Designing a minibinder against an actinomycete nucleoside phosphorylase domain

The target was a nucleoside phosphorylase domain-containing protein from Actinomycetes, and the sequence used may be one domain of it. Its binding site combined an exposed strand, largely hydrophobic helix surfaces and the surrounding loops, including the C-terminal tail.

Target sequence: MGGLRAQYGPGTLLVPDQMVDRTKARAQTYFDGLPLPDGSVPNVVHVSLADPYCPVGRKAALAAARGRDWEPVDGGTLVVVEGPRFSTRAESLWHQAQGWSVVGMTGHPEAALARELELCYTSLTLVTDLDAGAETGQGVSHEDVLKVFASNVDRLRDVLFDAVAALPANDARDCLCTTALGGMDPGFELP

Starting 63-residue binder: DEDLDEVFDIYLDIFKSRYGITPDDDIYPYEKGDYIVLVKINKKNGSVSFLIVHKKRRRRRRR

Modelled complex:
Amino acid sequence: MGGLRAQYGPGTLLVPDQMVDRTKARAQTYFDGLPLPDGSVPNVVHVSLADPYCPVGRKAALAAARGRDWEPVDGGTLVVVEGPRFSTRAESLWHQAQGWSVVGMTGHPEAALARELELCYTSLTLVTDLDAGAETGQGVSHEDVLKVFASNVDRLRDVLFDAVAALPANDARDCLCTTALGGMDPGFELP
Amino acid sequence: DEDLDEVFDIYLDIFKSRYGITPDDDIYPYEKGDYIVLVKINKKNGSVSFLIVHKKRRRRRRR
Repeated sequence: MGGLRAQYGPGTLLVPDQMVDRTKARAQTYFDGLPLPDGSVPNVVHVSLADPYCPVGRKAALAAARGRDWEPVDGGTLVVVEGPRFSTRAESLWHQAQGWSVVGMTGHPEAALARELELCYTSLTLVTDLDAGAETGQGVSHEDVLKVFASNVDRLRDVLFDAVAALPANDARDCLCTTALGGMDPGFELP
Repeated sequence: DEDLDEVFDIYLDIFKSRYGITPDDDIYPYEKGDYIVLVKINKKNGSVSFLIVHKKRRRRRRR
């Protein structure tokens, strides 16, 4: 993921709490009139996405990172772009001016689709480079991006496993993700 | 566990039907008590997410 601010440089671990969709051609929903793999055609249900990430999963991820002495940035907005090109400097500066933290090409439609299935979705972001508008001095090369990922992959895997292990029992989970449809019938059986 | 593999396949199919999984994504299923957790790692950009799925009682388990 690309950092949109100088303090979110390579090696930063960030747990986003917001997302902005700036993609172009991606599907947006299961409720689009197209059949699912089982042949059913879903009804329309309007879900809230005011908070696109599960607070239970976020809490577990933050605690796991701190338990590994990797202080995470708690919160921030991920802007999701279509790609495959990187942002222009003007686009990057526009994203920065909005107060957004990181830019990537993944996380939408995943957060929205998970909500429509009443699933808890959480994301961890490893910053591998500064985005064009946040770049200072020498830019980060592709080689440097690969180094940042390679240097942090084992730590990241350890944080992920610790977060999963620390998830509360289902009956102790205090989130609204599993009731996101509000009892409305989506027209297919949730998995 | 057969239930884990079955749930994993169902979620893969339903996510693929609307995007959300690419050939560069590795997805690992884990069982945690009443949950199944799907961990997604993109091999090219290193983005990571996890999805918490409820274990639902199935009819064959009830009968």

All structures and binding effects here were predicted by a model, and none was measured in an experiment. Each variant was made from, and compared with, the best design so far, called the parent. Swaps always refer to the binder.

1. Y35D, F50N and I52L replaced side chains touching target L167 and, for F50, a pocket including L124 and L160. No clear change in binding was expected, and the parent stayed. The binder shifted, bringing N50 and L52 against target Y121, while D35 formed a salt bridge with target R173. These contacts may have offset the vacated pocket.

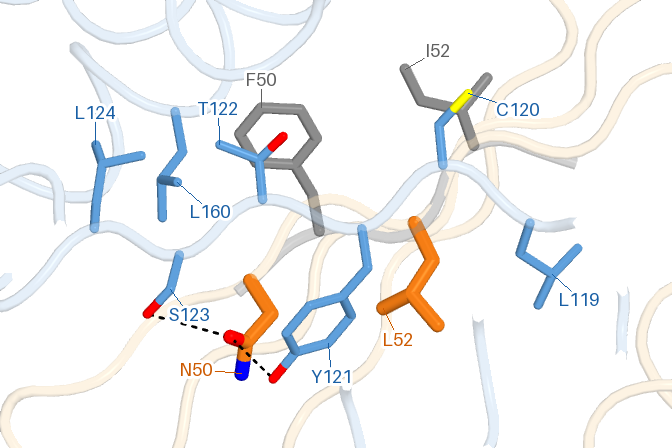
F50N and I52L near target Y121, L124 and L160, with old side chains gray, new ones orange and target residues blue. The close-ups each come from a single predicted structure, whose polar contacts are dashed; a bond that most other predictions lack is treated as absent in the text.

2. F15Y, F50L and L51I altered the pocket residue and two residues touching target L119. Predicted binding held level, so none was kept. Y15 traded hydrophobic partners for target E110. L50 lost the pocket contacts but retained its backbone hydrogen bond to target T122, suggesting that phenylalanine was dispensable.

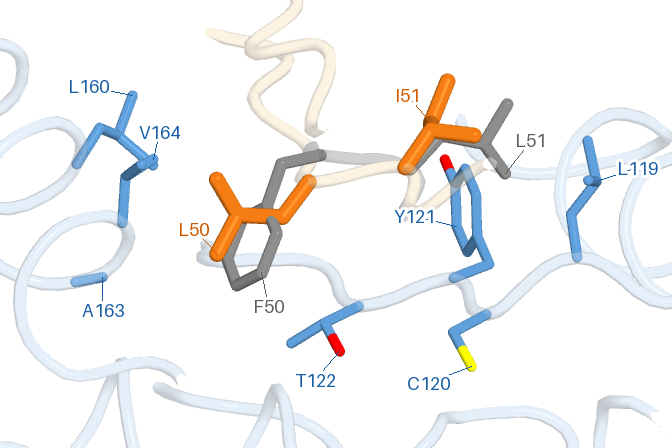
F50L and L51I beside target L119, Y121 and T122.

3. V37L enlarged a valine resting on target V164, and K40N replaced a lysine paired with target E110. The swaps were expected to hurt and were dropped. L37 still reached V164, whereas N40 found no lasting partner. Extra bulk or the lost salt bridge could have contributed.

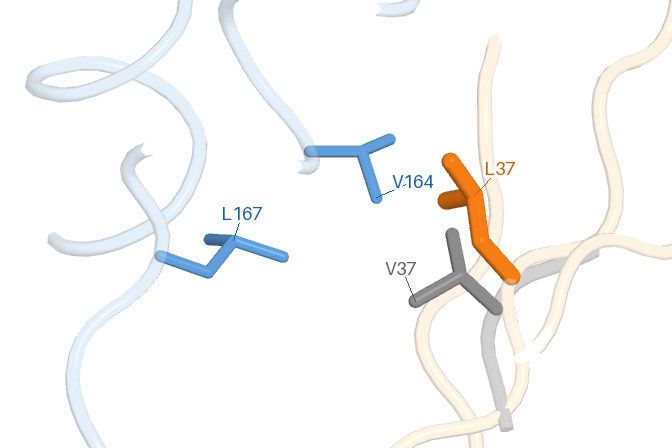
V37L near target V164 and L167.

4. G20A, N45E and R57H changed loosely engaged positions: G20 grazed target E110, N45 brushed target M1 and T106, and R57 had no stable contact. This combination was expected to help and became the parent. E45 paired its backbone with target M1 and hydrogen-bonded to target M105 and T106. Since A20 and H57 made no lasting contacts, anchoring this loop seemed the likeliest explanation, though it was not tested alone.

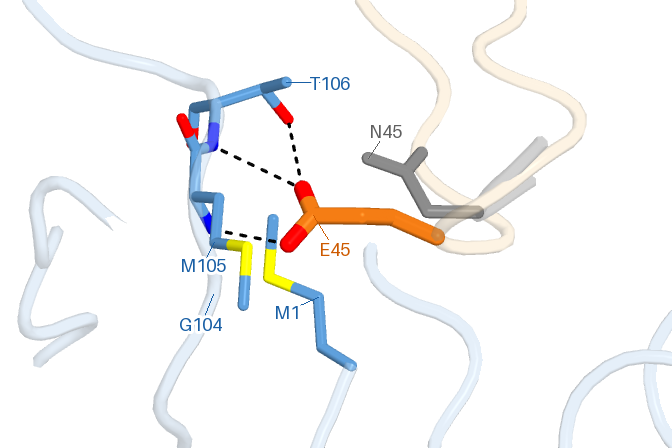
N45E beside target M1, G104, M105 and T106.

5. E45I replaced that loop-binding glutamate, while F50Y added a hydroxyl in the pocket. Together they were expected to hurt, leaving the parent in place. I45 touched only target T106, and Y50 hydrogen-bonded to the backbone of target G57. Losing the loop's hydrogen bonds or burying a hydroxyl may have been costly.

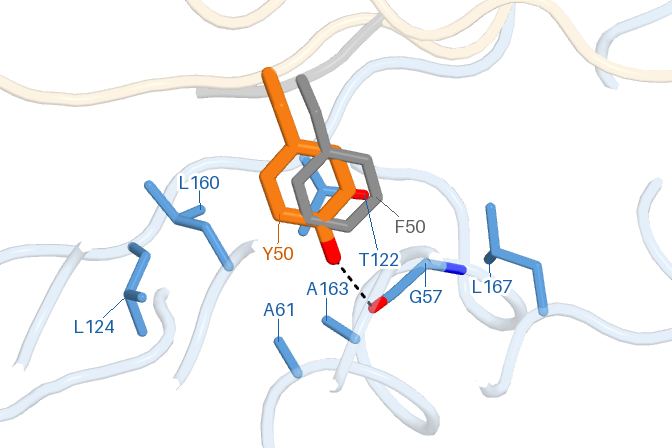
F50Y among target G57, T122 and L160.

6. I14L, I52V and K56E came next. I14 lay against target Y30, L36 and L117, I52 against target C120 and L167, and K56 had no regular partner. Expected to help, all three were carried forward. L14 additionally reached target P37, V52 retained its backbone bond to C120, and E56 stayed unengaged. Leucine may have fitted the target loop more comfortably.

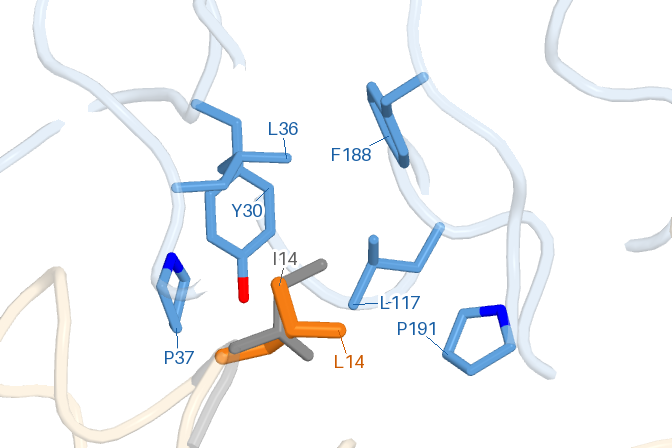
I14L among target Y30, L36, P37 and L117.

7. R18T replaced an arginine bonded to target D32 and the nearby backbone, while K32L and D34Q changed residues beside target A165 and N170, respectively. The expected effect was neutral, and the parent remained. T18 lost the polar network, but Q34 hydrogen-bonded to the backbone of target A169, perhaps compensating.

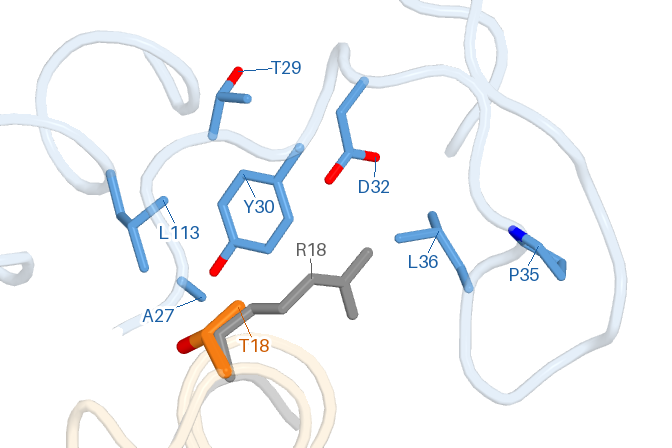
R18T near target A27, Y30, D32 and L113.

8. K40M removed the charge paired with target E110, and S47R lengthened a residue hydrogen-bonded to target T106. They were expected neither to help nor to hurt, and were not kept. Both new side chains reached target Y121, and R47 still bonded to T106. The salt bridge appeared replaceable when other contacts formed.

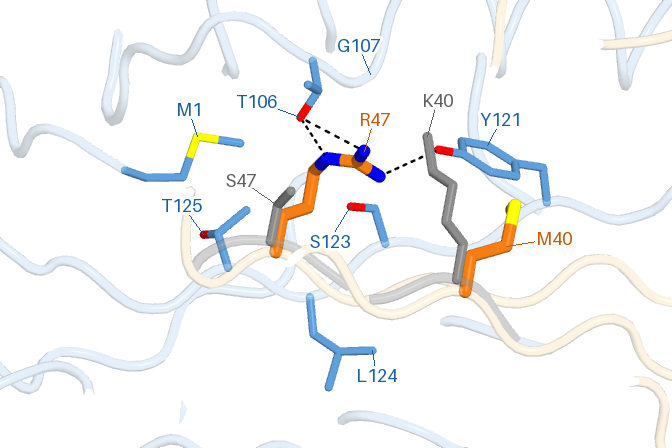
S47R and K40M near target M1, T106 and Y121.

9. R18W and F50G replaced the partner of target D32 and the ring filling the pocket. This variant was expected to hurt badly and was discarded. W18 touched target Y30 and L113 without hydrogen bonds, while G50 retained only backbone pairing. Each position had tolerated other swaps, so tryptophan's bulk, glycine's flexibility or the combined losses may have mattered.

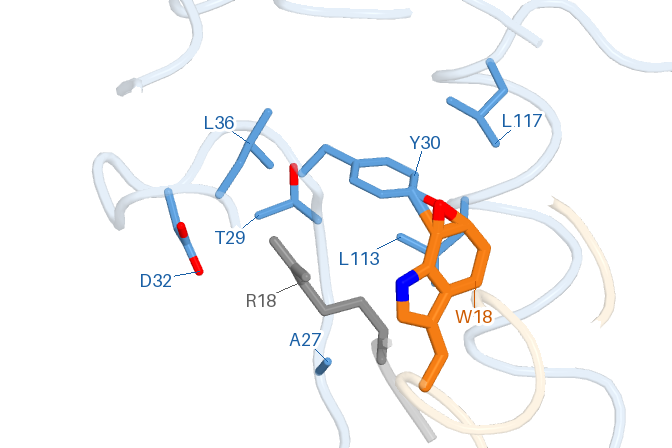
R18W near target Y30, D32 and L113.

10. V39E and V48A changed two valines that leaned on target L160. The pair was expected to help and entered the parent. E39 formed a salt bridge with target R157, and A48 kept its backbone bond to target L124. Both still touched L160, so glutamate plausibly added a charge pair while preserving some hydrophobic contact.

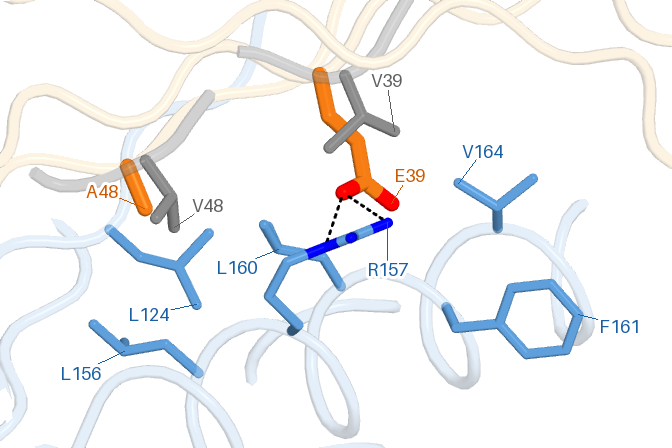
V48A and V39E near target L124, R157 and L160.

11. K44T, V53Y and R61F followed. K44 skimmed target V145, V53 sat against target L119, and R61 bonded to target E118 and P191. The swaps were expected to hurt, so the parent stood. Y53 reached P191, while F61 gained hydrophobic contacts but lost arginine's polar bonds. That loss, or crowding at binder position 53, might explain the result.

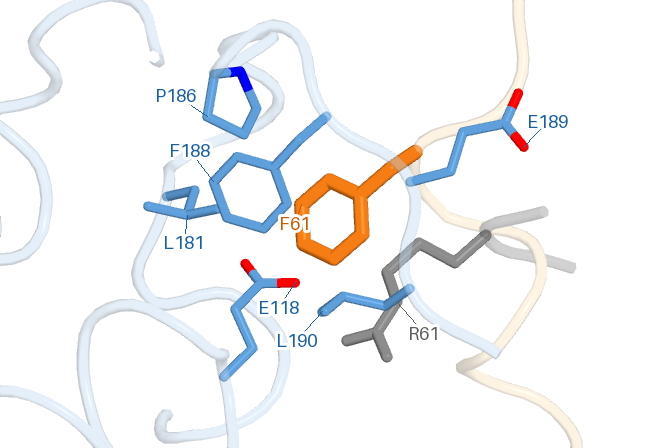
R61F near target E118, L181, P186 and L190, with the old binder laid onto the new pose.

12. D13K reversed a charge beside target P37, and H54I replaced a histidine bonded to the backbone of target A169. These swaps were expected to help, and both were adopted. K13 only grazed P37, while I54 settled against target N170 and R173. Isoleucine may have suited the binder's strand, although contacts with the target's tail also rearranged.

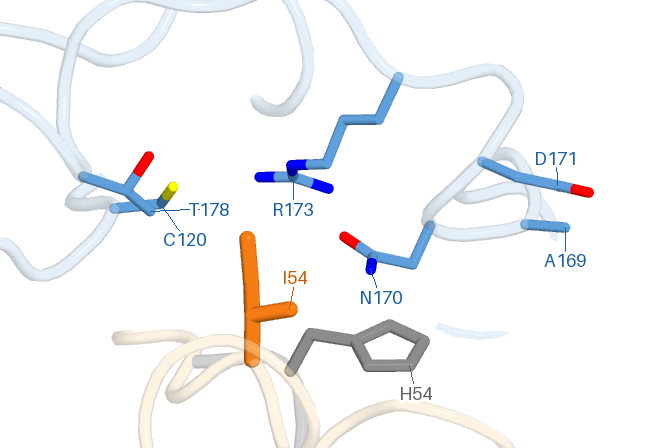
H54I near target A169, N170 and R173.

13. I10D and R61L altered residues on that tail, where I10 touched target E189 and P191, and R61 touched target L190 and P191. Expected to hurt, they were set aside. D10 kept only P191, and L61 only L190. Repulsion from E189 or loss of arginine's hydrogen bond to P191 were plausible causes.

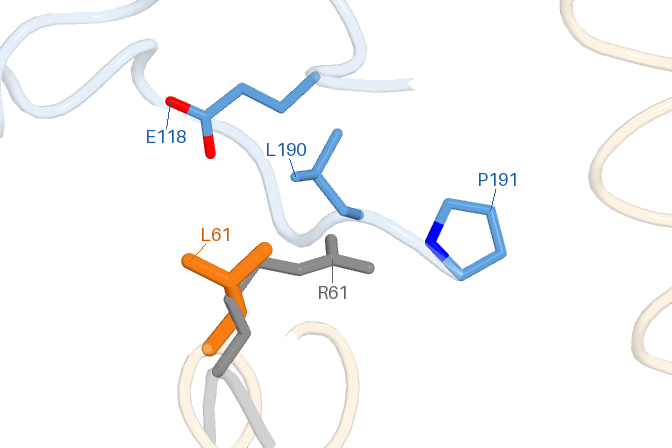
R61L near target E118, L190 and P191.

14. Y35D removed a ring contacting target L167 and R173, and V53I enlarged the valine against target L119. The pair was expected to hurt greatly and was rejected. D35 formed a salt bridge with R173 but lost L167, while I53 still touched L119. Y35D had appeared in a neutral variant of an earlier parent, casting some suspicion on V53I.

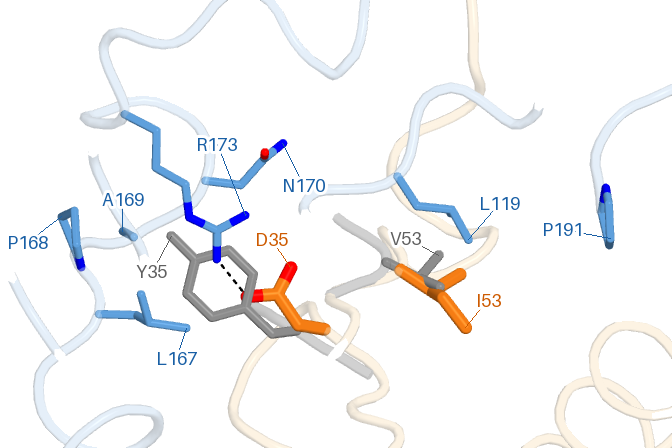
Y35D and V53I near target L119, L167 and R173.

15. I41F, V53I and R58Y changed residues touching target F149, L119 and P191, respectively. This set was also expected to hurt severely, and none was retained. F41 exchanged F149 for target L156, I53 scarcely reached L119, and Y58 stayed on P191. These modest contact changes did not explain so large a drop.

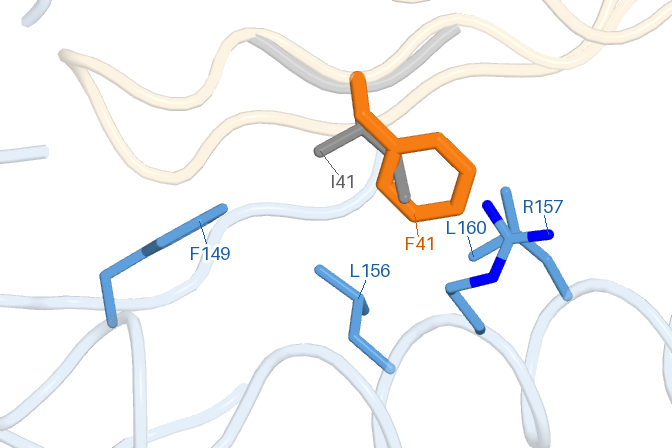
I41F among target F149, L156, R157 and L160.

16. K32N replaced a lysine against target V164 and A165, while I41F again changed the residue touching target F149. Little change in binding was expected, and the parent was kept. N32 bonded to the backbone of V164, and F41 again reached target L156. Tolerance of I41F here pointed toward V53I or R58Y as the previous variant's problem.

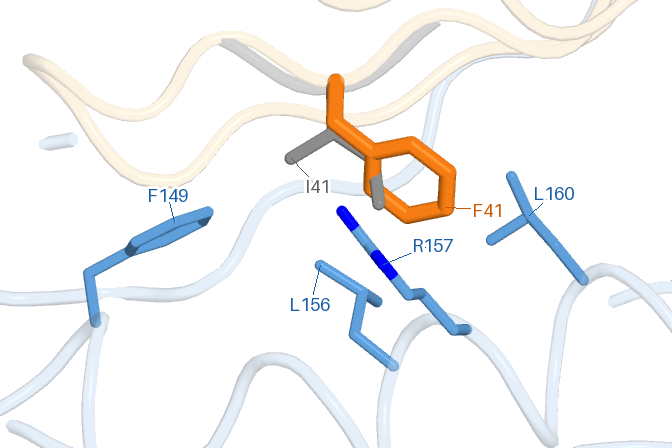
I41F beside target F149, L156, R157 and L160.

The best design overall was variant 12, predicted to bind far better than the start. It carried D13K, I14L, G20A, V39E, N45E, V48A, I52V, H54I, K56E and R57H.

Final sequence: DEDLDEVFDIYLKLFKSRYAITPDDDIYPYEKGDYIVLEKINKKEGSASFLVVIKEHRRRRRR

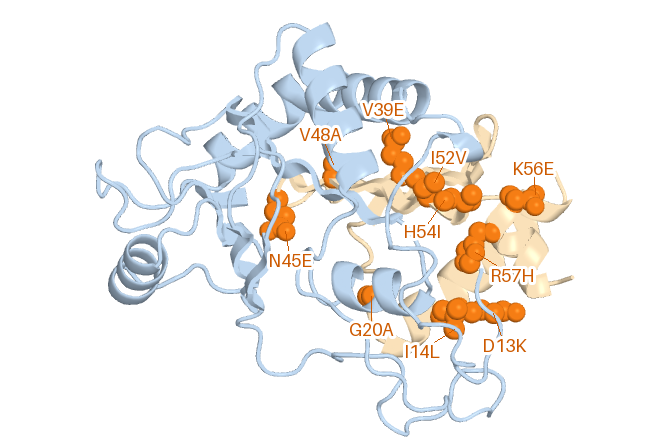
The whole final complex, with the target pale blue, the binder pale orange and side chains that differ from the start as orange spheres.

The predictions favored a binder strand paired with the target's exposed strand, joining the backbones of binder G46, A48, F50 and V52 to target L126, L124, T122 and C120. Binder F50 filled the adjacent pocket, while hydrophobic L14 and F15 covered target L117. Around this core, the favored combinations placed glutamate at binder position 45 against the target's T106 loop, glutamate at 39 beside target R157, alanine at 48 and isoleucine at 54.

The predictions also favored keeping binder V53 and R61, since every variant that enlarged the valine or made the arginine hydrophobic fared worse. Other combinations to avoid were R18W with F50G, E45I with F50Y, and V37L with K40N. Because swaps always came in groups, each preference at a single position remained an inference.